# Shaping a nanobody against a Pseudooceanicola recombinase

The target is a resolvase/invertase-type recombinase catalytic domain-containing protein from Pseudooceanicola, or possibly one domain of it: MESVIWGYVLTGPGRPSRETQLKVMGYVGADLGNGGTVWEDDLPARATRPQSQLHERNFLLGNLSAGDRVHFASLLCLGVSPQDVDWMLDQLKRKGATVIIHEGIREIDPADDRTGVLEEFEKARRAMHVRRSRAKKRESE

The starting binder is a 113-residue nanobody: DVQLVESGGGLVQPGGSLRLSCAASESIVSIYAMAWYRQGPGEQRELVAVITSKDYPMYADSVKGRFTISRDNAKNMVYLLMSNLRPEDTAVYYCNRLGGGPWGQGTQVTVSS

Predicted structure:
């Protein structure tokens, strides 16, 4: 069987709109017509939820095969925290799958050192929190 | 309107097997990813198995190694072969295209000694 091109969409704070993410999946040739190769979650209002709340991601991760590629629109779409992303990359490593992030055109082999990726994720996550804190303060003023 | 008719459920002892069938009234089985869902008493409907439009099967962790999804495009049929059944598999089982739509009546599976 030819390697499957998967897409994963994660909407929520700091992440591109669903429409934007789906355009990326269409560009890479993932089947948007409900063919079962694009999976998606929406982060609940409380973004501190455990990684177990990403039911479609976790279903997808459990069903990958060696050589599969999983496409993401941006870095924050990988997960909810650096710890979650580290765990997710471990699952991909065990399956022999590769990550492609389209914002910034980045390919990640989960078998490689991920320190830089996790640091970059945490930086993006902190920047998102600072932006939300500033927006909330302006609303109260 | 697409109609989905599930059948093949029943009462079975732990360790037993059942084969569920899903008949679609229109030619949707060859076009879409098809799925089996289940809903236990007081629970939300949960995804159990998927077969993609390219025949790639996917399963919830709780059923891997015990359930097999398949389809027959010519007959517009989807199947779920369930083996080594457990009491926690007790539920009404539904088929649909992945992502849902109009639901059939489902077929009851009861696993009890």
């Amino acid at each position: 069987m030819e390697s499957v091109i998967w897409g994963y969409v994660l909407t929520g704070p700091g992440r591109p709109s669903r429409e934007t993410q789906l355009k990326v999946m269409g560009y890479v040739g993932a089947d948007l017509g409900n063919g079962g190769t694009v999976w998606e979650d929406d982060l609940p209002a409380r973004a501190t939820r455990p990684q177990s709340q990403l039911h479609e991601r976790n279903f997808l991760l459990g069903n990958l095969s060696a050589g599969d590629r999983v496409h993401f629109a941006s870095l924050l779409c990988l997960g909810v925290s650096p710890q979650d992303v580290d765990w997710m990359l471990d699952q991909l490593k065990r399956k022999g799958a590769t990550v492609i992030i389209h914002e910034g055109i980045r390919e990640i082999d989960p078998a490689d050192d991920r320190t830089g990726v996790l640091e970059e994720f945490e930086k993006a996550r902190r920047a998102m929190h600072v932006r939300r804190s500033r927006a909330k303060k302006r609303e109260s003023e | 309107d697409v109609q989905l008719v599930e059948s093949g459920g029943g009462l079975v002892q732990p360790g037993g097997s059942l084969r569920l069938s899903c008949a679609a009234s229109e030619s949707i089985v060859s076009i879409y990813a098809m799925a089996w869902y289940r809903q236990g008493p007081g629970e939300q409907r949960e995804l159990v198995a998927v077969i993609t439009s390219k025949d790639y099967p996917m399963y919830a962790d709780s059923v891997k190694g015990r359930f097999t999804i398949s389809r027959d495009n010519a007959k517009n049929m989807v199947y779920l072969l369930m083996s080594n059944l457990r009491p926690e598999d007790t539920a009404v089982y539904y088929c649909n295209r992945l992502g849902g739509g109009p639901w059939g009546q489902g077929t009851q599976v009861t696993v009890s000694s």

Numbering runs sequentially along each chain, with no antibody scheme. All structures and binding changes here come from a computational model judging predicted interfaces, and none is measured.

The target site combines an aromatic patch (Trp39 on a strand, Phe59 on a helix), a glycine-rich loop from Asp31 to Gly36, and a flank formed by Trp6, Asn63 and Ser65. Binder Leu47, Val50 and Met58 cover the patch. Binder Tyr32, Ala33, Thr52 and Ser53 meet the loop, while Tyr56 and Tyr59 reach the flank. Each round edits the best design so far, called the baseline, and is compared with it.

## The CDR1 and CDR2 face

Round 1 tries Val50Ser in CDR2, which ranks far worse. Valine rests against target Trp39 and Phe59, whereas the serine variant has no reliable pose. A small hydroxyl group is probably a poor substitute for nonpolar surface beside these rings.

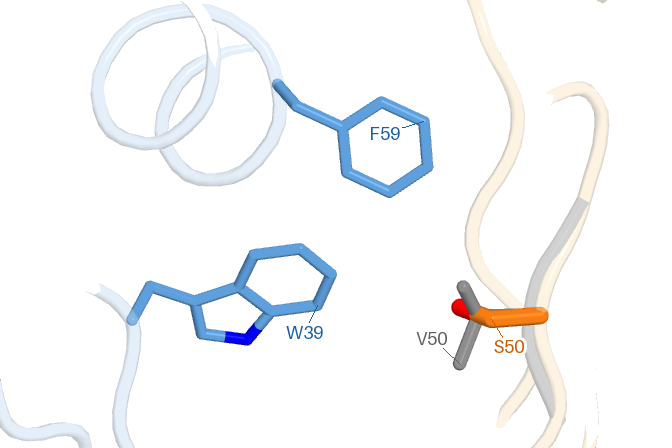
Val50Ser laid onto the baseline pose, with the old side chain gray, the new one orange and target Trp39 and Phe59 blue. These views use one predicted model apiece and draw its polar contacts as dashes; the discussion ignores those that don't recur across predictions.

In round 2, Ala33Asp in CDR1 is predicted to impair binding severely. Alanine lies against target Gly35 and shares a backbone hydrogen bond with Asn34. The variant cannot be placed with confidence, but so close an approach plausibly leaves little room or water for a carboxylate.

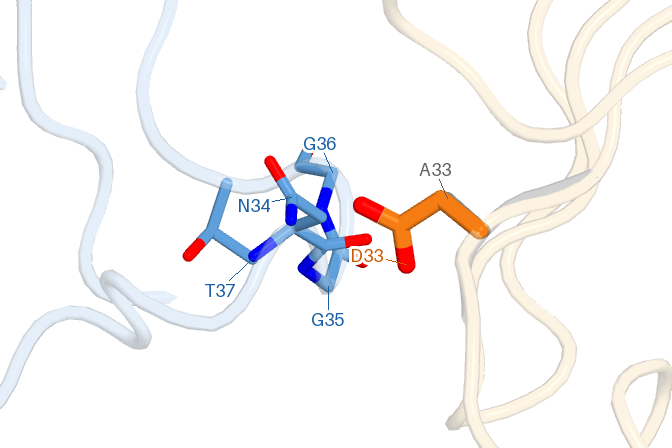
Ala33Asp laid onto the baseline pose beside target Asn34 through Thr37.

Thr52Asn, the CDR2 edit of round 3, underperforms badly in silico. Threonine sits against target Gly36, and with asparagine the binding arrangement becomes uncertain. Both residues are polar, so threonine's compact, branched shape may be what matters. The starting design remains the baseline.

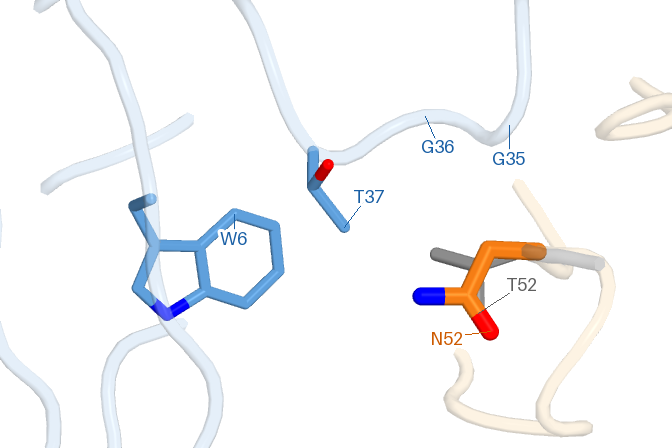
Thr52Asn overlaid on the baseline pose near target Trp6, Gly35 and Gly36.

## CDR3 and the edge near target Asp31

Round 4 brings Lys54His+Leu98His, which is predicted to improve binding. In CDR3, His98 keeps leucine's contact with target Trp39 and adds packing and a hydrogen bond with Glu56. A ring with polar nitrogens suits this border between aromatic and acidic residues. In CDR2, Lys54 has no stable partner, while His54 grazes target Asp31. Neither edit is tested alone, and both enter the baseline.

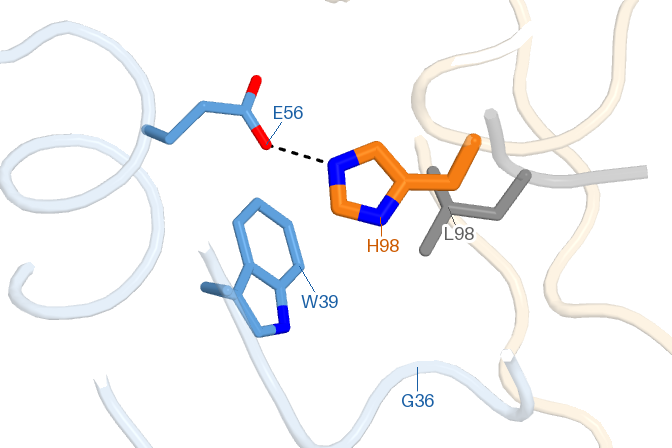
Leu98His with target Gly36, Trp39 and Glu56.

With Ser53Arg in CDR2, the round 5 variant is predicted to bind much more weakly. Arginine forms a salt bridge with target Asp31 but gives up serine's packing and backbone hydrogen bond with Gly35. The charge pair apparently cannot repay the lost hold on the loop.

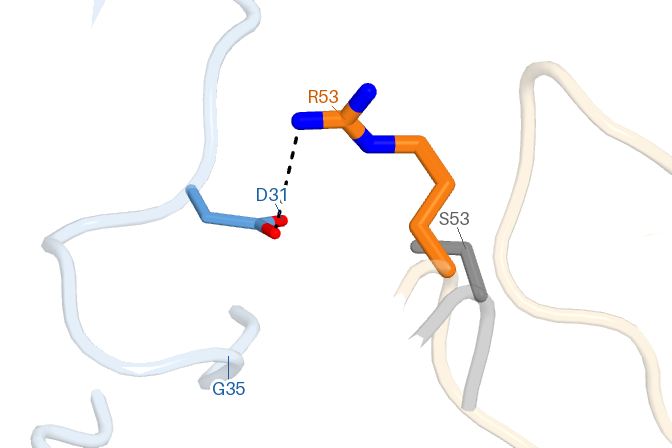
Ser53Arg with target Asp31 and Gly35.

Round 6, Ile31Met in CDR1, is predicted to be harmless, ranking about level. Isoleucine only brushes target Asn34 and Gly35, and methionine only Asn34, suggesting a peripheral position. Binder Ala33 also loses its packing with target Gly35, as does binder His98 with Glu56, at no evident cost. The edit is not kept.

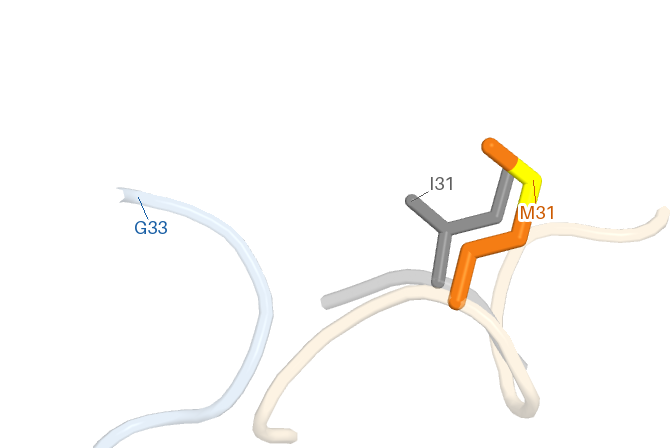
Ile31Met near target Gly33.

In round 7, Ser53Lys+Gly99Gln outperforms the baseline in silico. Lys53 gains the salt bridge to target Asp31 and, unlike arginine, retains the packing and backbone bond with Gly35, perhaps because its tip is slimmer. In CDR3, Gly99 has no lasting contact, whereas Gln99 lies against target Glu56 and hydrogen-bonds to it and to the Glu40 backbone. Either edit could account for the gain, and both are carried forward.

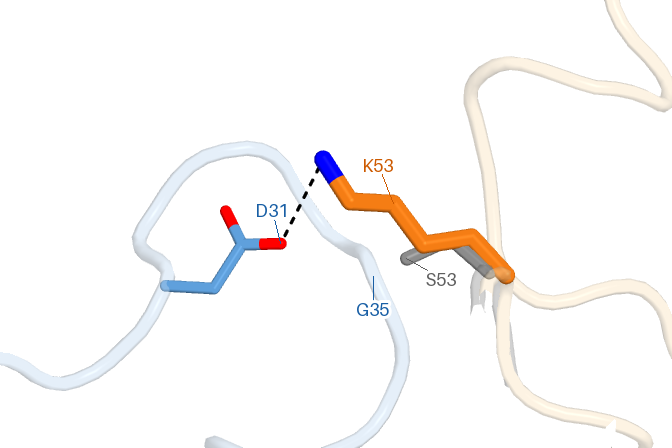
Ser53Lys with target Asp31 and Gly35.

## Around the glycine-rich loop and aromatic patch

Round 8 tests Tyr32Ile+Tyr59Phe, predicted to be very harmful. Binder residue 32 moves from target Asn34 to Ala30 and Asp31, while Phe59 in CDR2 keeps the backbone bond to target Asn63. Binder Ala33 loses its hold on Asn34 and Gly35, and Thr52 leaves Gly36. New contacts, from binder Thr52 and His54 to target Gly35 and from Tyr56 to target Val4, seem not to compensate.

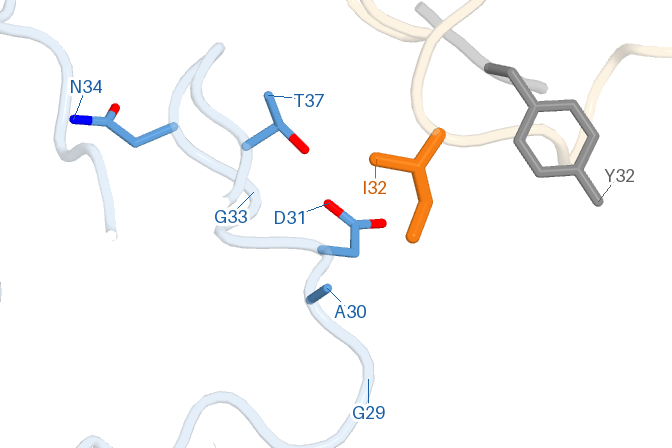
Tyr32Ile with target residues including Ala30, Asp31 and Asn34.

Thr52Ile+Tyr59Phe ranks far worse in round 9. Ile52 loses touch with target Gly36, and the pose shifts, although Phe59 still bonds to Asn63. Binder Tyr32 slides from target Asn34 to Gly36 and Thr37, Ala33 loses its backbone bond, and Leu47 leaves target Trp39. Isoleucine is branched like threonine, so its extra bulk or missing hydroxyl may matter, but the edits are not separated.

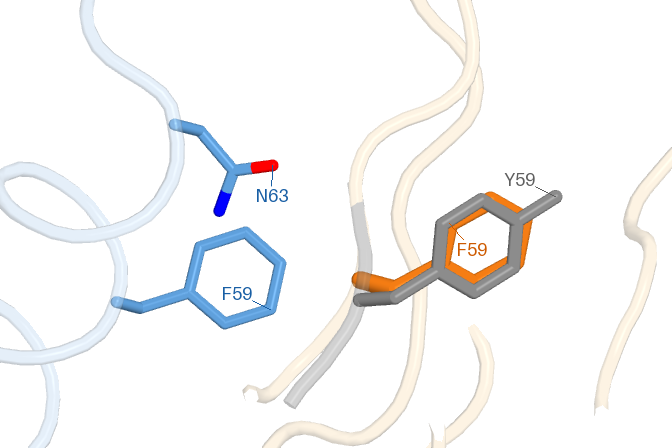
Tyr59Phe with target Phe59 and Asn63.

Round 10 introduces Val50Trp, which is predicted to impair binding greatly. Valine's fit against target Trp39 and Phe59 gives way to an uncertain pose. Together with the serine result, this suggests a space that calls for a nonpolar group of modest size.

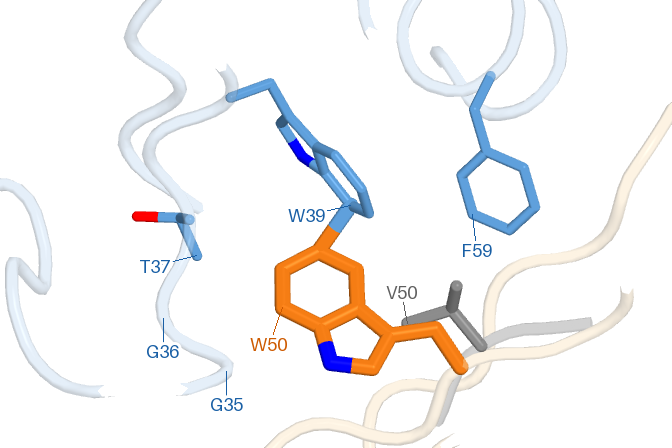
Val50Trp with target Trp39, Phe59 and Gly35 through Thr37.

In round 11, Tyr32Val+Tyr59Arg underperforms by a wide margin in silico. Val32 still touches target Asn34, and Arg59 keeps the backbone bond to Asn63. The losses lie elsewhere: binder Ala33 and Tyr56 drop their hydrogen bonds to target Asn34 and Ser65, respectively, and Thr52 leaves Gly36. One or both replaced tyrosines may help position their neighbours.

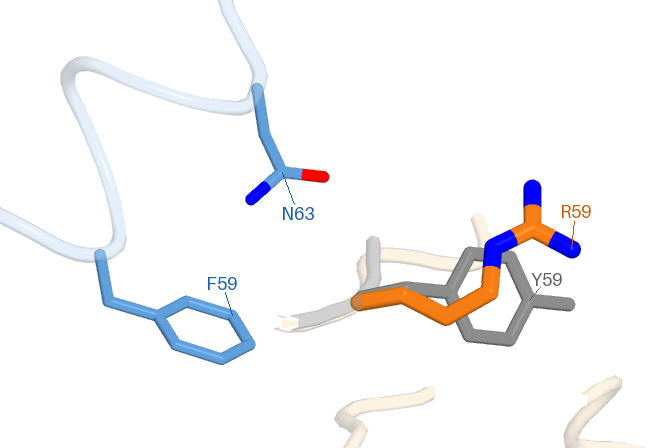
Tyr59Arg with target Phe59 and Asn63.

The Thr52His variant of round 12 is predicted to bind far more weakly. Histidine keeps the contact with target Gly36, reaches Trp6 and hydrogen-bonds to the Gly35 and Gly36 backbone, while binder Tyr56 loses its bond to target Asn63. These contacts do not readily explain so large a drop, though the ring may crowd the site. The round 7 design is still the baseline.

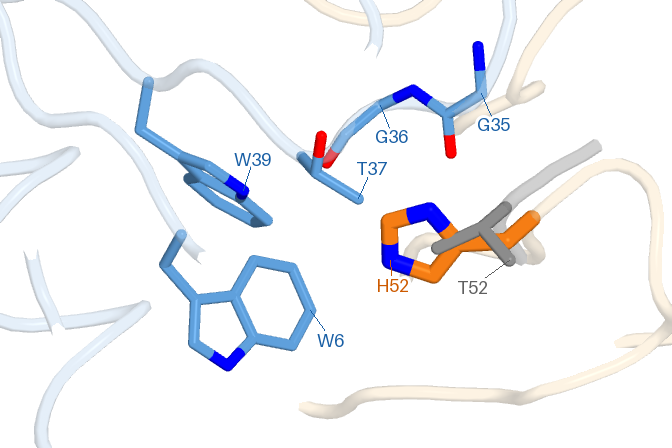
Thr52His with target Trp6, Gly35 through Thr37, and Trp39.

## The polar contacts of CDR2 and CDR3

Round 13, Lys53Glu+Gln99Lys, ranks far worse. In the baseline, Lys53 pairs with target Asp31 and Gln99 bonds to Glu40 and Glu56, but the variant yields no trustworthy pose. Glu53 would be expected to repel Asp31. Lys99 might attract target Glu56, yet it cannot copy an amide's hydrogen-bonding pattern. Each edit's share is unknown.

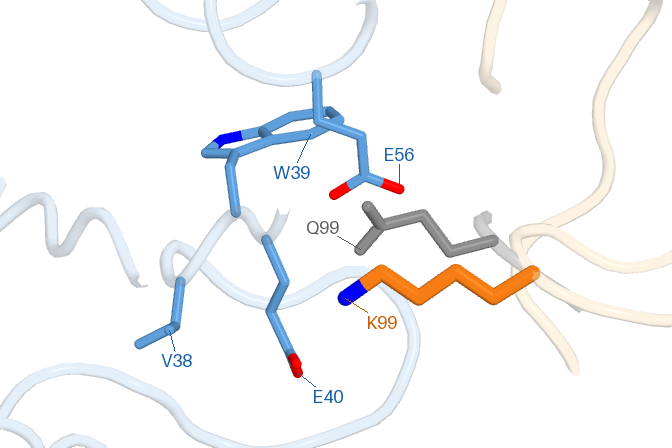
Gln99Lys with target Val38, Trp39, Glu40 and Glu56.

In round 14, Tyr56Lys in CDR2 is predicted to be helpful and joins the baseline. Like tyrosine, lysine leans on target Trp6 and bonds to the Asn63 backbone, but the bond to Ser65 disappears. Its hydrocarbon stem suits an aromatic ring, and its amine suits a backbone carbonyl. With no new contact, the reason for the gain remains unclear.

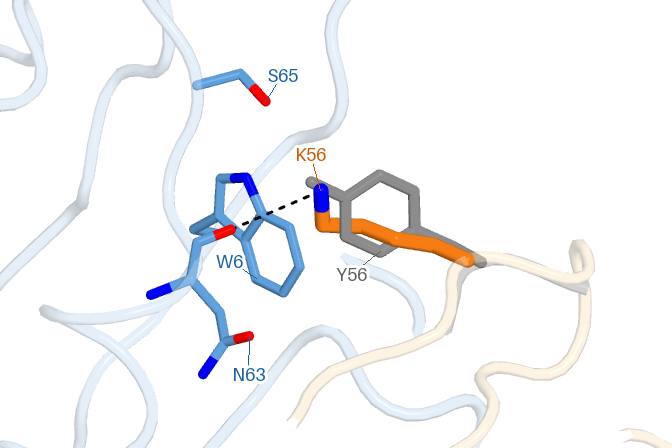
Tyr56Lys with target Trp6, Asn63 and Ser65.

Round 15 applies Thr52Asn+His98Asn, predicted to be strongly harmful. Baseline Thr52 meets target Gly36, and His98 engages Trp39 and Glu56, while the variant's placement is unreliable. Thr52Asn alone ranks far worse in round 3 and may suffice here, so little can be concluded about Asn98.

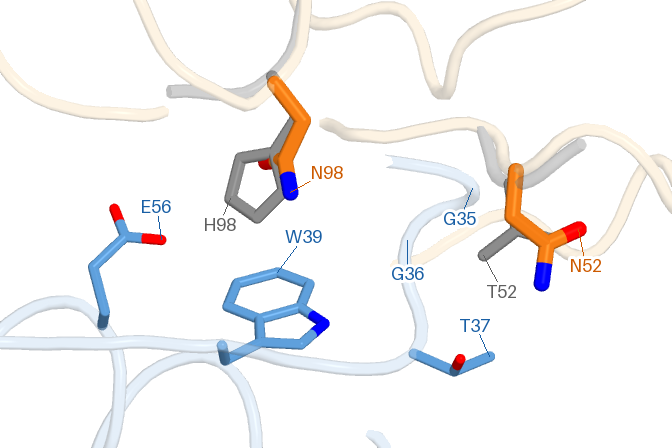
Thr52Asn+His98Asn laid onto the baseline pose near target Gly36, Trp39 and Glu56.

Gln99Met in round 16 ranks about the same and is not adopted. Methionine gives up glutamine's hydrogen bonds but lies against both target Glu40 and Glu56. Packing may offset the lost bonds, whose net value is often modest where water competes for them.

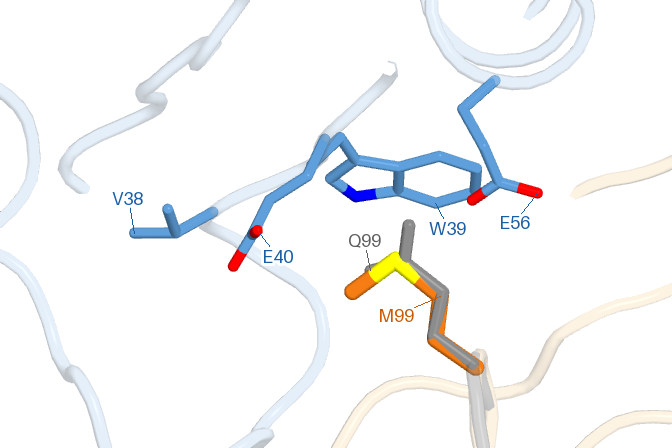
Gln99Met with target Val38, Trp39, Glu40 and Glu56.

## The whole interface

The best design carries Ser53Lys+Lys54His+Tyr56Lys+Leu98His+Gly99Gln. It ranks far better than the start, and its interface is predicted with confidence.

Its sequence is: DVQLVESGGGLVQPGGSLRLSCAASESIVSIYAMAWYRQGPGEQRELVAVITKHDKPMYADSVKGRFTISRDNAKNMVYLLMSNLRPEDTAVYYCNRHQGGPWGQGTQVTVSS

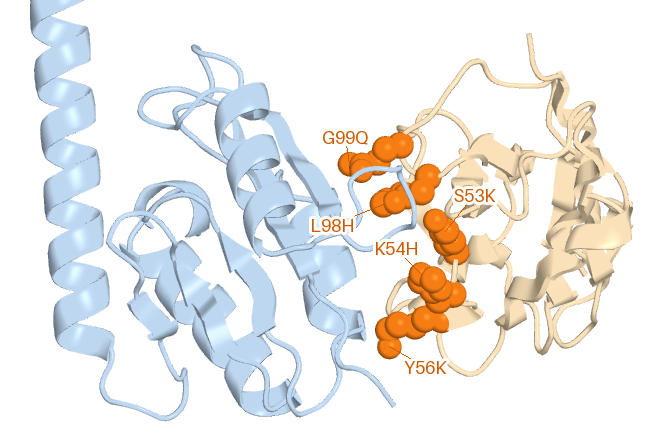
The final complex, with the target pale blue, the binder pale orange and the side chains that differ from the start as orange spheres.

The predictions favor a binder that preserves a closely fitted core. Binder Leu47, Val50 and Met58 supply nonpolar cover around target Trp39, with valine preferred at position 50 over both serine and tryptophan. Along the glycine-rich loop, they favor a small Ala33, a compact Thr52 and intact backbone bonds to target Asn34 and Gly35. Binder Tyr32 and Tyr59 are safest retained, although they are changed only in paired edits.

The predicted gains come around this core. The favored binder has lysine at 53 facing target Asp31, lysine at 56 along Trp6, and histidine at 98 between Trp39 and Glu56. Position 99 accepts glutamine or methionine beside target Glu40 and Glu56. Of the retained edits, only Tyr56Lys shows a predicted benefit in isolation, and His54 has no clear role.

The predictions disfavor acidic side chains facing the loop, asparagine, isoleucine or histidine at 52, and arginine at 53. Above all, they favor new contacts that leave the existing backbone hydrogen bonds in place.